Researcher: The target is a response regulator from Geminicoccus, possibly one domain of it, and the binder is a 63-residue minibinder.
Target sequence: MRTTGRSTWLEGARVFIADDEVLIAFDLEATFQSVGAQVVGPWFTLPEALASAQRDHIDVAVLDFRLGTETTEPVAHLLMKRQIPFLFYSGQRLPELLSCRGHVLVEKPAMNDCLVQAVARLMPSP
Starting binder: SLSEEERRRIFEEAVDPVLEEIARRYGRGGPMTREELERIVFGSPKKFLIFMRLYRFMLARAQ

Here is the predicted structure of the unmutated complex.
């Protein structure tokens, strides 16, 4: 491990979370709070996620591909328009999602440190 | 490598605290019954691991 202290890069960061699997959402929230981040969400429905993605201060986002029966592609589009970095955190391999190529996909369940590091790498360098 | 009996014991120990924490954080956004949580947790080895990790987080914060 390098001595750059990458886990501290999320101290004070506002991490947006959209995921409708309650156990996953809670686990993600606790994980990011444990490294000093503030969580925006978690959001369980597409309307909630869209409203927040449009109006809230967000430094980085973690998106499940689906919220219920709908995809989070509209959320991803808003985040791209706002130049907010994000990754997809998915329990399925979804090659069709490559239309959003250039974005990180992390398979569920990941080790918490791996997900934190992936999110930290999306943040601007200090 | 946890036996069925060990998983059941862990679930019975953790289910009420976990349900209470879920209700506190998410309110009416998706109320979950004990039966629903049981089905999710025992329906997937991945979900059982997440459940255990969550309970361990809760125990660590309580200390």
């Amino acid at each position: 491990m390098r001595t750059t202290g990458r886990s501290t890069w999320l101290e004070g960061a506002r991490v947006f979370i959209a995921d409708d699997e309650v156990l996953i959402a809670f686990d993600l929230e606790a994980t990011f709070q444990s490294v000093g981040a503030q969580v925006v969400g978690p959001w369980f429905t597409l309307p909630e996620a869209l409203a927040s993605a449009q109006r809230d201060h967000i430094d980085v986002a973690v998106l499940d591909f689906r919220l219920g029966t709908e995809t989070t592609e509209p959320v991803a589009h808003l985040l791209m328009k706002r130049q907010i970095p994000f990754l997809f955190y998915s329990g399925q391999r979804l090659p069709e999602l490559l239309s959003c190529r250039g974005h990180v996909l992390v398979e569920k369940p990941a080790m918490n440190d791996c997900l934190v590091q992936a999110v930290a790498r999306l943040m601007p360098s200090p | 490598s946890l036996s069925e009996e060990e998983r059941r014991r862990i679930f019975e120990e953790a289910v009420d605290p976990v349900l209470e924490e879920i209700a506190r954080r998410y309110g009416r956004g998706g109320p979950m019954t004990r039966e629903e949580l049981e089905r999710i947790v025992f329906g997937s080895p991945k979900k059982f691991l997440i459940f255990m990790r969550l309970y361990r987080f809760m125990l660590a914060r309580a200390q």
How does the starting design sit?

Modeller: Three binder helices cover one target helix, from Val22 to about Gln33, and reach the loops beside it. The target's Phe26 is the hub: the binder's Glu21, Ile22, Arg25, Tyr26, Leu54 and Met58 all touch it. Tyr26 also reaches Pro42 and Phe44 of the target, while Leu37, Ile50 and Leu54 cover its Leu23. Charge frames this greasy patch, with binder Arg25 paired to target Glu29 and binder Arg53 to target Asp27. All of this is modelled, and so is every ranking we discuss: they express how good an interface is predicted to be, and no experiment stands behind them.

Researcher: Start with helix 3 of the binder. One variant makes two changes, K46M and K47Q. Lys46 lies against the target's Pro109, and Lys47 forms a salt bridge with its Glu21. What happens?

Modeller: The variant ranks higher than the starting design, so Met46 and Gln47 both carry forward into the baseline. Met46 still rests on Pro109, while Gln47 gives up the salt bridge and only grazes Glu21, Leu23 and Ile24. An uncharged, flexible Met probably suits Pro109 at least as well as Lys does, but the two changes come together, so neither can claim the gain.

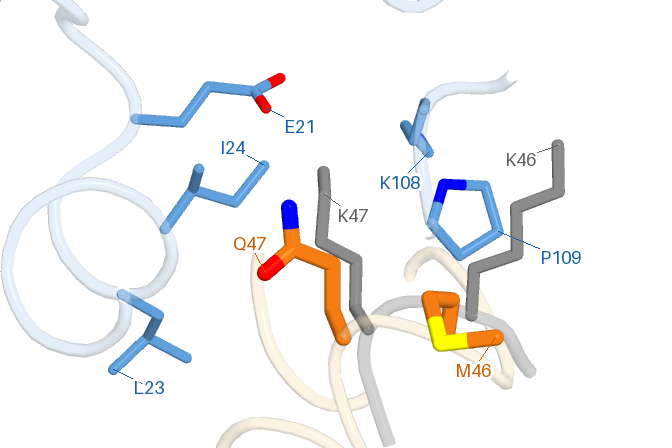
Close-up of K46M and K47Q, with the old side chains gray, the new ones orange and the target's residues, among them Glu21 and Pro109, blue. These views use one predicted model apiece and draw its polar contacts as dashes; a bond that most other predictions lack is treated as absent in the text.

Researcher: Next, L54Y on that baseline. Leu54 sits mid-interface on helix 3, against the target's Leu23, Phe26 and Asp27. Does an aromatic ring work there?

Modeller: This one ranks lower, and the baseline keeps Leu54. Tyr54 holds on to Phe26 but loses Leu23 and Asp27. Neighbours suffer too: the binder's Glu21 leaves Phe26, and its Tyr26 loses a hydrogen bond to Glu29 and its contact with Pro42. Tyr is probably too bulky for this spot.

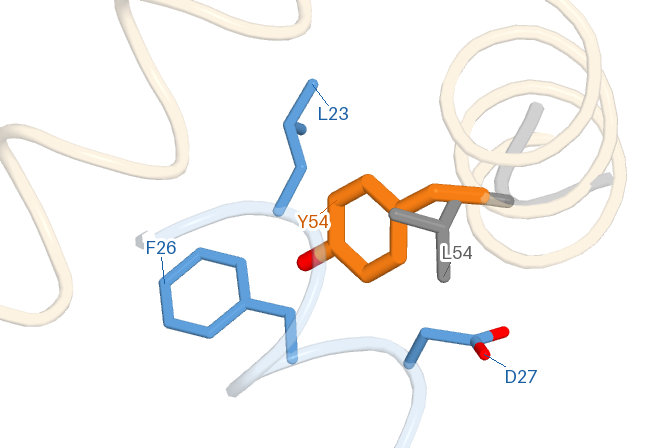
Close-up of L54Y beside the target's Leu23, Phe26 and Asp27.

Researcher: Then a pair, R25Y with F57L. Arg25, on helix 1, lies over the target's Phe26 and pairs with its Glu29. Phe57, near the end of helix 3, touches its Ala30.

Modeller: The pair ranks far lower, so both original residues stay. Tyr25 still covers Phe26, but its salt bridge to Glu29 is gone, and Leu57 hardly reaches Ala30. Losing the positive charge opposite Glu29 is a likely cause, though this variant can't separate it from the change at 57.

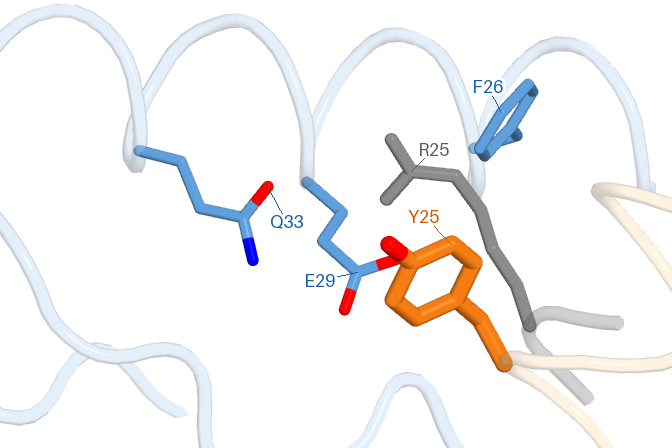
Close-up of R25Y with the target's Phe26, Glu29 and Gln33.

Researcher: What about three changes at once: I22K, M32V and R53N? Ile22 and Met32 both touch the target's Val22, and Arg53 pairs with its Asp27.

Modeller: It ranks far lower, and none of the three is kept. Lys22 finds a salt bridge with Glu29 and touches Phe26, and Val32 reaches Val22 and Phe26. Asn53, however, makes no lasting contact, and the whole binder settles differently: Glu21 and Arg25 come off Phe26, and Tyr26 comes off Val22. Asn carries no charge to answer Asp27, which may matter, but the blame can't be divided among the three.

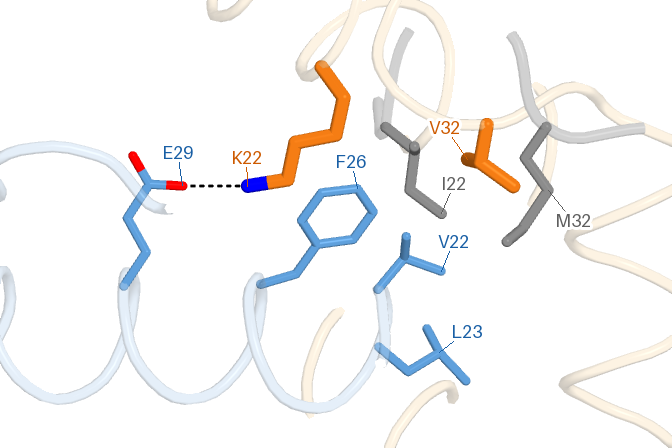
Close-up of I22K and M32V with the target's Val22, Leu23, Phe26 and Glu29.

Researcher: Back to position 54 alone, with L54E. The baseline Leu54 still covers Leu23, Phe26 and Asp27 of the target. Can an acidic residue live there?

Modeller: The variant ranks far lower, and Leu54 stays. The predictions don't settle on one placement for the complex, so there are no new contacts to read. The likely problem is a negative charge set among greasy residues and close to the target's own negative Asp27.

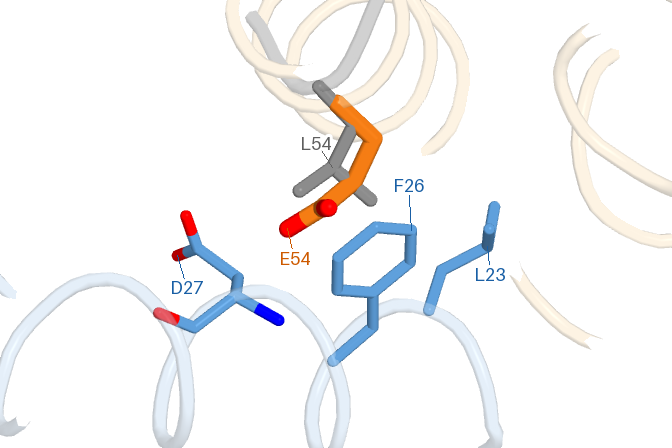
Close-up of L54E, laid onto the earlier design's pose, near the target's Leu23, Phe26 and Asp27.

Researcher: Now R25Y again, this time with I22L. Arg25 has the same contacts as before, with Phe26 and Glu29, and Ile22 touches the target's Val22.

Modeller: Again the variant ranks far lower, and the baseline is unchanged. No reliable placement emerges, so the contacts of Leu22 and Tyr25 stay unknown. Ile to Leu is a mild swap, so the lost charge at 25 is the more natural suspect, but the pair doesn't prove it.

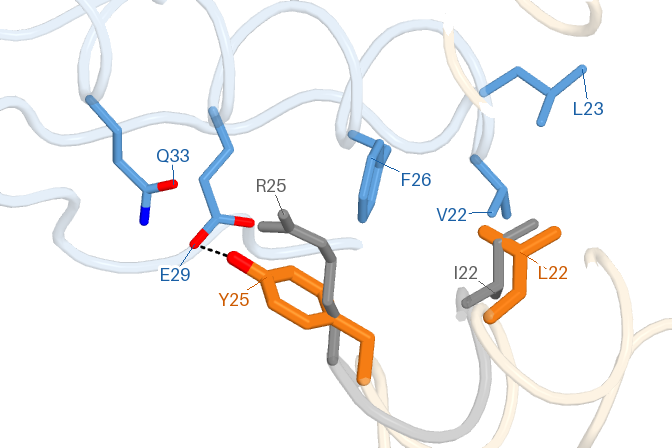
Close-up of R25Y and I22L with the target's Val22, Phe26 and Glu29 among the residues drawn.

Researcher: Position 54 once more, with the gentlest change so far: L54I. It swaps one greasy side chain for another of the same size but a different shape.

Modeller: That ranks higher, and Ile54 joins Met46 and Gln47 in the baseline. It keeps Leu23 and Phe26, with less hold on Asp27. Set beside Tyr and Glu, the result suggests that this spot takes a medium-sized, uncharged side chain. Why Ile should beat Leu, the contacts don't say.

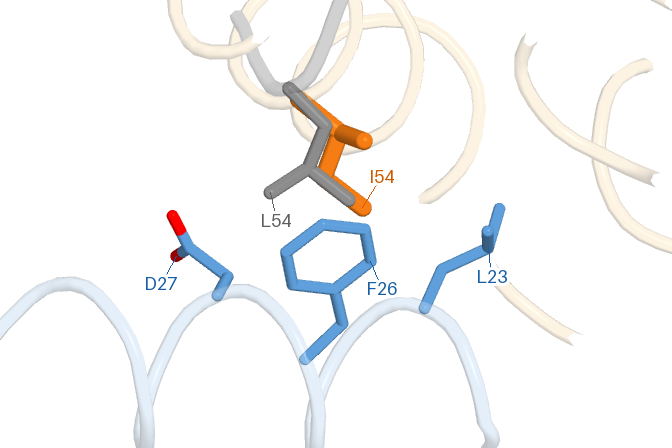
Close-up of L54I against the target's Leu23, Phe26 and Asp27.

Researcher: Another triple: R7K, V18I and F57Y. Arg7 is away from the target, Val18 only skims its Leu23, and Phe57 lies on its Ala30.

Modeller: The triple ranks higher, so Lys7, Ile18 and Tyr57 all enter the baseline. Lys7 still touches nothing on the target, and Ile18 skims Leu23 just as Val18 did. Tyr57 keeps Ala30 and adds Phe26. That extra aromatic contact is the clearest visible difference and may help, though the three changes aren't tested apart.

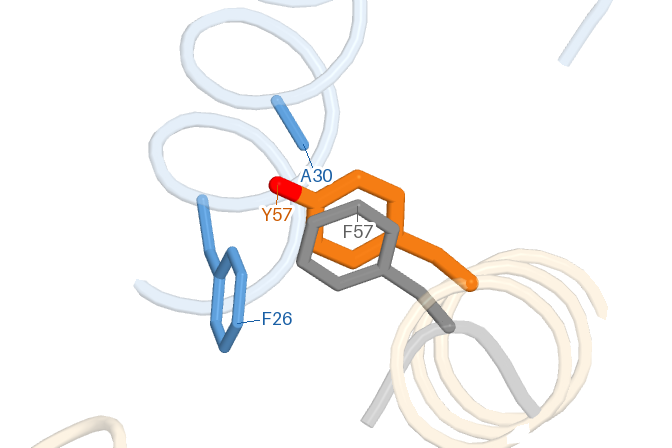
Close-up of F57Y with the target's Phe26 and Ala30.

Researcher: Try somewhere quieter: S44N, in the loop before helix 3. Ser44 has no lasting contact with the target.

Modeller: Even so, the variant ranks lower, and Ser44 stays. Asn44 doesn't touch the target either, so the contacts leave this result unexplained. An effect within the binder itself is possible, but nothing here shows one.

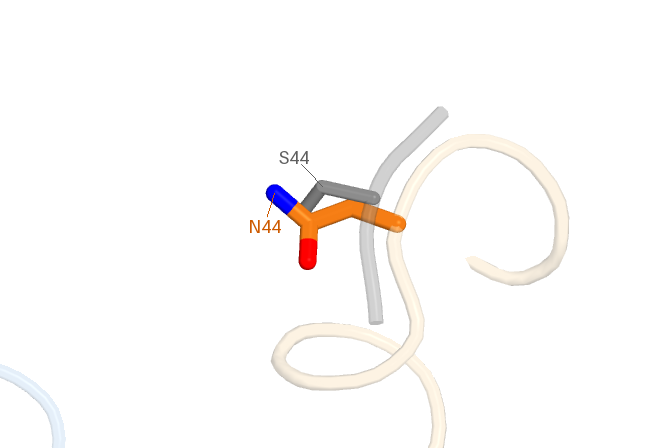
Close-up of S44N, where no target residue is near enough to be drawn.

Researcher: Then M32V, I50W and F51V together. Met32 touches the target's Val22, Ile50 its Leu23 and Asp27, and Phe51 its Leu23.

Modeller: This variant ranks far lower, and all three originals remain. The complex has no dependable modelled placement, so the new contacts can't be described. Trp is much larger than Ile and Val much smaller than Phe, so the fit around Leu23 is probably upset, but no single change can be held responsible.

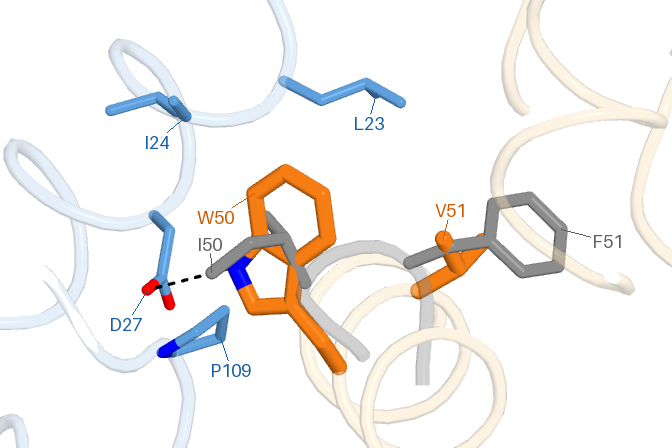
Close-up of I50W and F51V with the target's Leu23, Ile24, Asp27 and Pro109.

Researcher: Position 50 also appears as I50Y, alongside I18A and E21P. Ile18 skims the target's Leu23, Glu21 lies against its Phe26, and Ile50 covers its Leu23 and Asp27.

Modeller: It ranks far lower, and the baseline holds. Tyr50 actually gains contacts: it keeps Leu23 and Asp27, adds Ile24 and Pro109, and makes a hydrogen bond to the target's Tyr89. Meanwhile Ala18 and Pro21 touch nothing steadily, and the binder's Ile22, Arg25 and Leu37 lose Val22, Phe26 and Leu23 respectively. Proline tends to disrupt a helix, so Pro21 may be loosening helix 1, but that is inferred from a mixed variant.

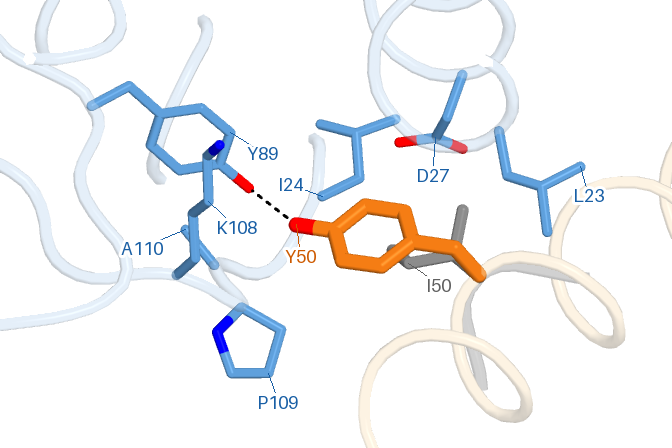
Close-up of I50Y with the target's Leu23, Asp27, Tyr89 and Pro109 among the residues drawn.

Researcher: On helix 2, consider L37F with V41F. Leu37 rests on the target's Leu23, and Val41 is only just within reach of it.

Modeller: The pair ranks far lower, and Leu37 and Val41 stay. Again the modelled placement can't be trusted. Two larger rings probably crowd the space near Leu23, though the pair doesn't show which matters more.

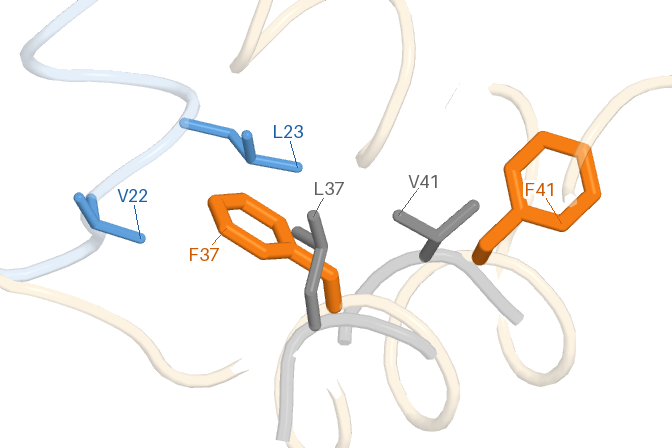
Close-up of L37F and V41F, laid onto the earlier design's pose, near the target's Val22 and Leu23.

Researcher: Now both arginines change: R25F and R53Q. Arg25 covers Phe26 and pairs with Glu29. Arg53 pairs with Asp27 and hydrogen-bonds to Asn112 and to the backbone of Ala110, all on the target.

Modeller: That ranks far lower, and both arginines stay. No confident arrangement remains from which to read Phe25 or Gln53. Neither replacement carries a charge, so the variant gives up both positive partners for the target's acidic residues, a reasonable explanation for the drop.

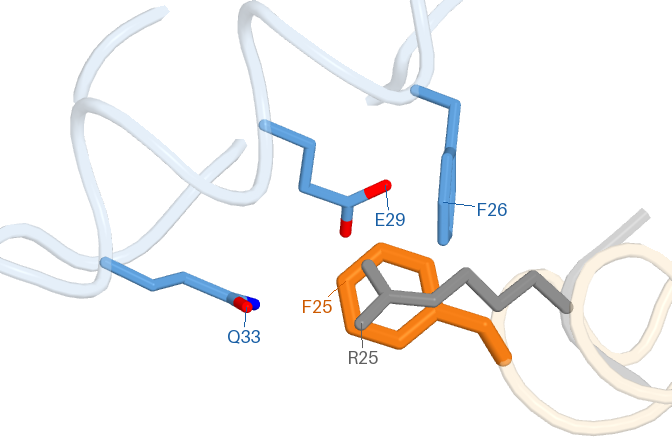
Close-up of R25F with the target's Phe26, Glu29 and Gln33.

Researcher: Position 57 alone, then: Y57N. The baseline Tyr57 touches the target's Phe26 and Ala30.

Modeller: The variant ranks lower, so Tyr57 stays. Asn57 has no lasting contact with the target, and the neighbouring Met58 also comes away from Phe26. A small polar side chain is likely a poor substitute for an aromatic one here.

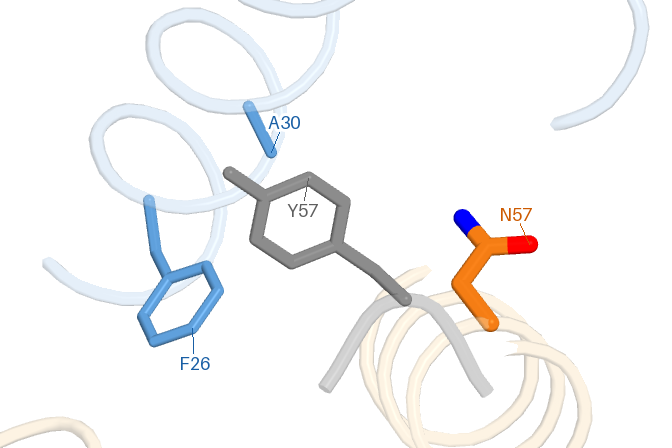
Close-up of Y57N with the target's Phe26 and Ala30.

Researcher: Position 25 hasn't yet been changed by itself. R25L does that, replacing the arginine that covers Phe26 and pairs with Glu29.

Modeller: On its own, the change ranks far lower, and Arg25 stays. Leu25 still covers Phe26, but the salt bridge to Glu29 is lost. With no other change to blame, the missing positive charge is the likeliest reason, and it fits the earlier results with Tyr and Phe.

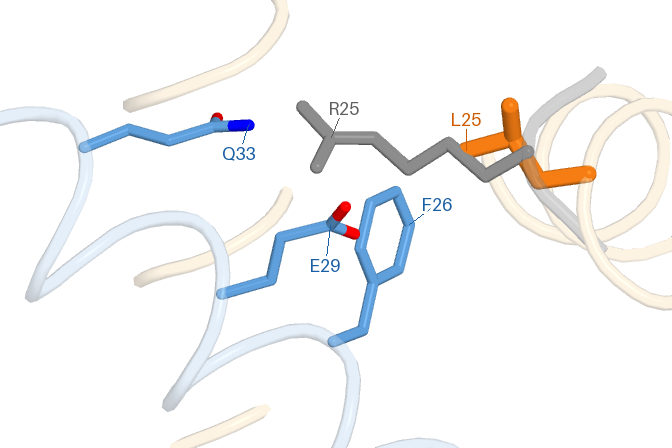
Close-up of R25L with the target's Phe26, Glu29 and Gln33.

Researcher: Another triple: Y26I, L37F and R53M. Tyr26 touches Val22, Phe26, Pro42 and Phe44 of the target and hydrogen-bonds to its Glu29. Leu37 covers Leu23, and Arg53 holds Asp27, Ala110 and Asn112.

Modeller: All three are rejected, as the variant ranks far lower. Its placement is too uncertain to give new contacts. Ile can't supply the ring or hydroxyl of Tyr, and Met can't supply the charge of Arg, so losses at both are plausible, but they can't be weighed separately.

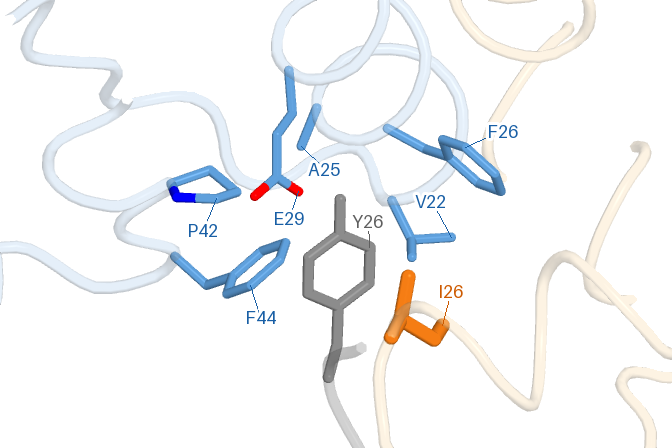
Close-up of Y26I, laid onto the earlier design's pose, with the target's Phe26, Glu29, Pro42 and Phe44 among the residues drawn.

Researcher: And a conservative pair, I22V with I40L? Ile22 touches the target's Val22 and Phe26, while Ile40 lies at the edge of Val22 and Leu23.

Modeller: It ranks about level with the baseline, which therefore stays as it is. Val22 of the binder keeps both of Ile22's contacts, and Leu40 settles more firmly on Leu23. Small greasy swaps seem to be tolerated here, at least as a pair.

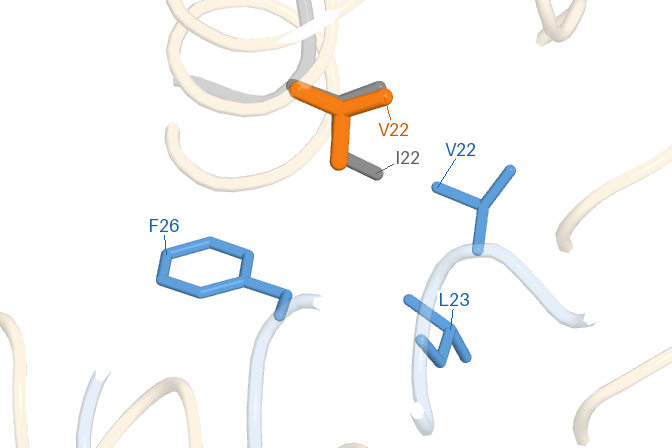
Close-up of I22V with the target's Val22, Leu23 and Phe26.

Researcher: So which design is best overall?

Modeller: The baseline that carries R7K, V18I, K46M, K47Q, L54I and F57Y. It ranks far higher than the starting design, and its modelled interface is confident. Whether it truly binds is unknown.
Best design: SLSEEEKRRIFEEAVDPILEEIARRYGRGGPMTREELERIVFGSPMQFLIFMRIYRYMLARAQ

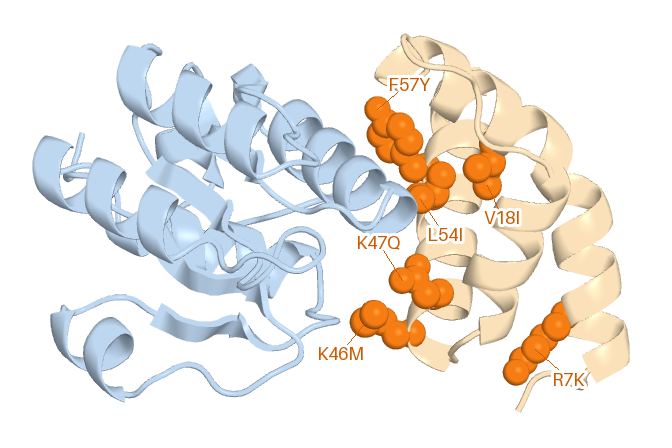
The whole final complex, with the target pale blue, the binder pale orange and the side chains that differ from the start shown as orange spheres.

Researcher: What, then, does this target want from a binder?

Modeller: The predictions favor a greasy centre held between two positive charges. Position 25 has the clearest case: keep Arg, which covers Phe26 and pairs with Glu29. Leu fails there alone, and Tyr and Phe fail in combinations. Arg53, facing Asp27 and Asn112, looks similar, but Asn, Gln and Met were only tried alongside other changes, so that lesson is softer.

Position 54 favors a medium-sized greasy residue against Leu23 and Phe26: Ile over Leu, with Tyr lower and Glu far lower. At 57, an aromatic residue looks best. Asn alone ranks lower, while the support for Tyr over Phe comes from a triple.

Around Leu23, the predictions favor keeping Leu37, Ile50 and Phe51, since larger or smaller replacements appear only in variants that fall far, always with company. Tyr26, which spans Phe26, Glu29, Pro42 and Phe44, also seems worth keeping, on equally mixed evidence. Position 22 accepts Ile or Val, and Met at 46 suits Pro109, each judged within a pair.

What to avoid, then, is acid near Asp27, lost positive charge opposite Glu29, and, more tentatively, proline within helix 1 or extra bulk near Leu23. Ser44 adds a caution: a residue that never touches the target can still change the predicted rank.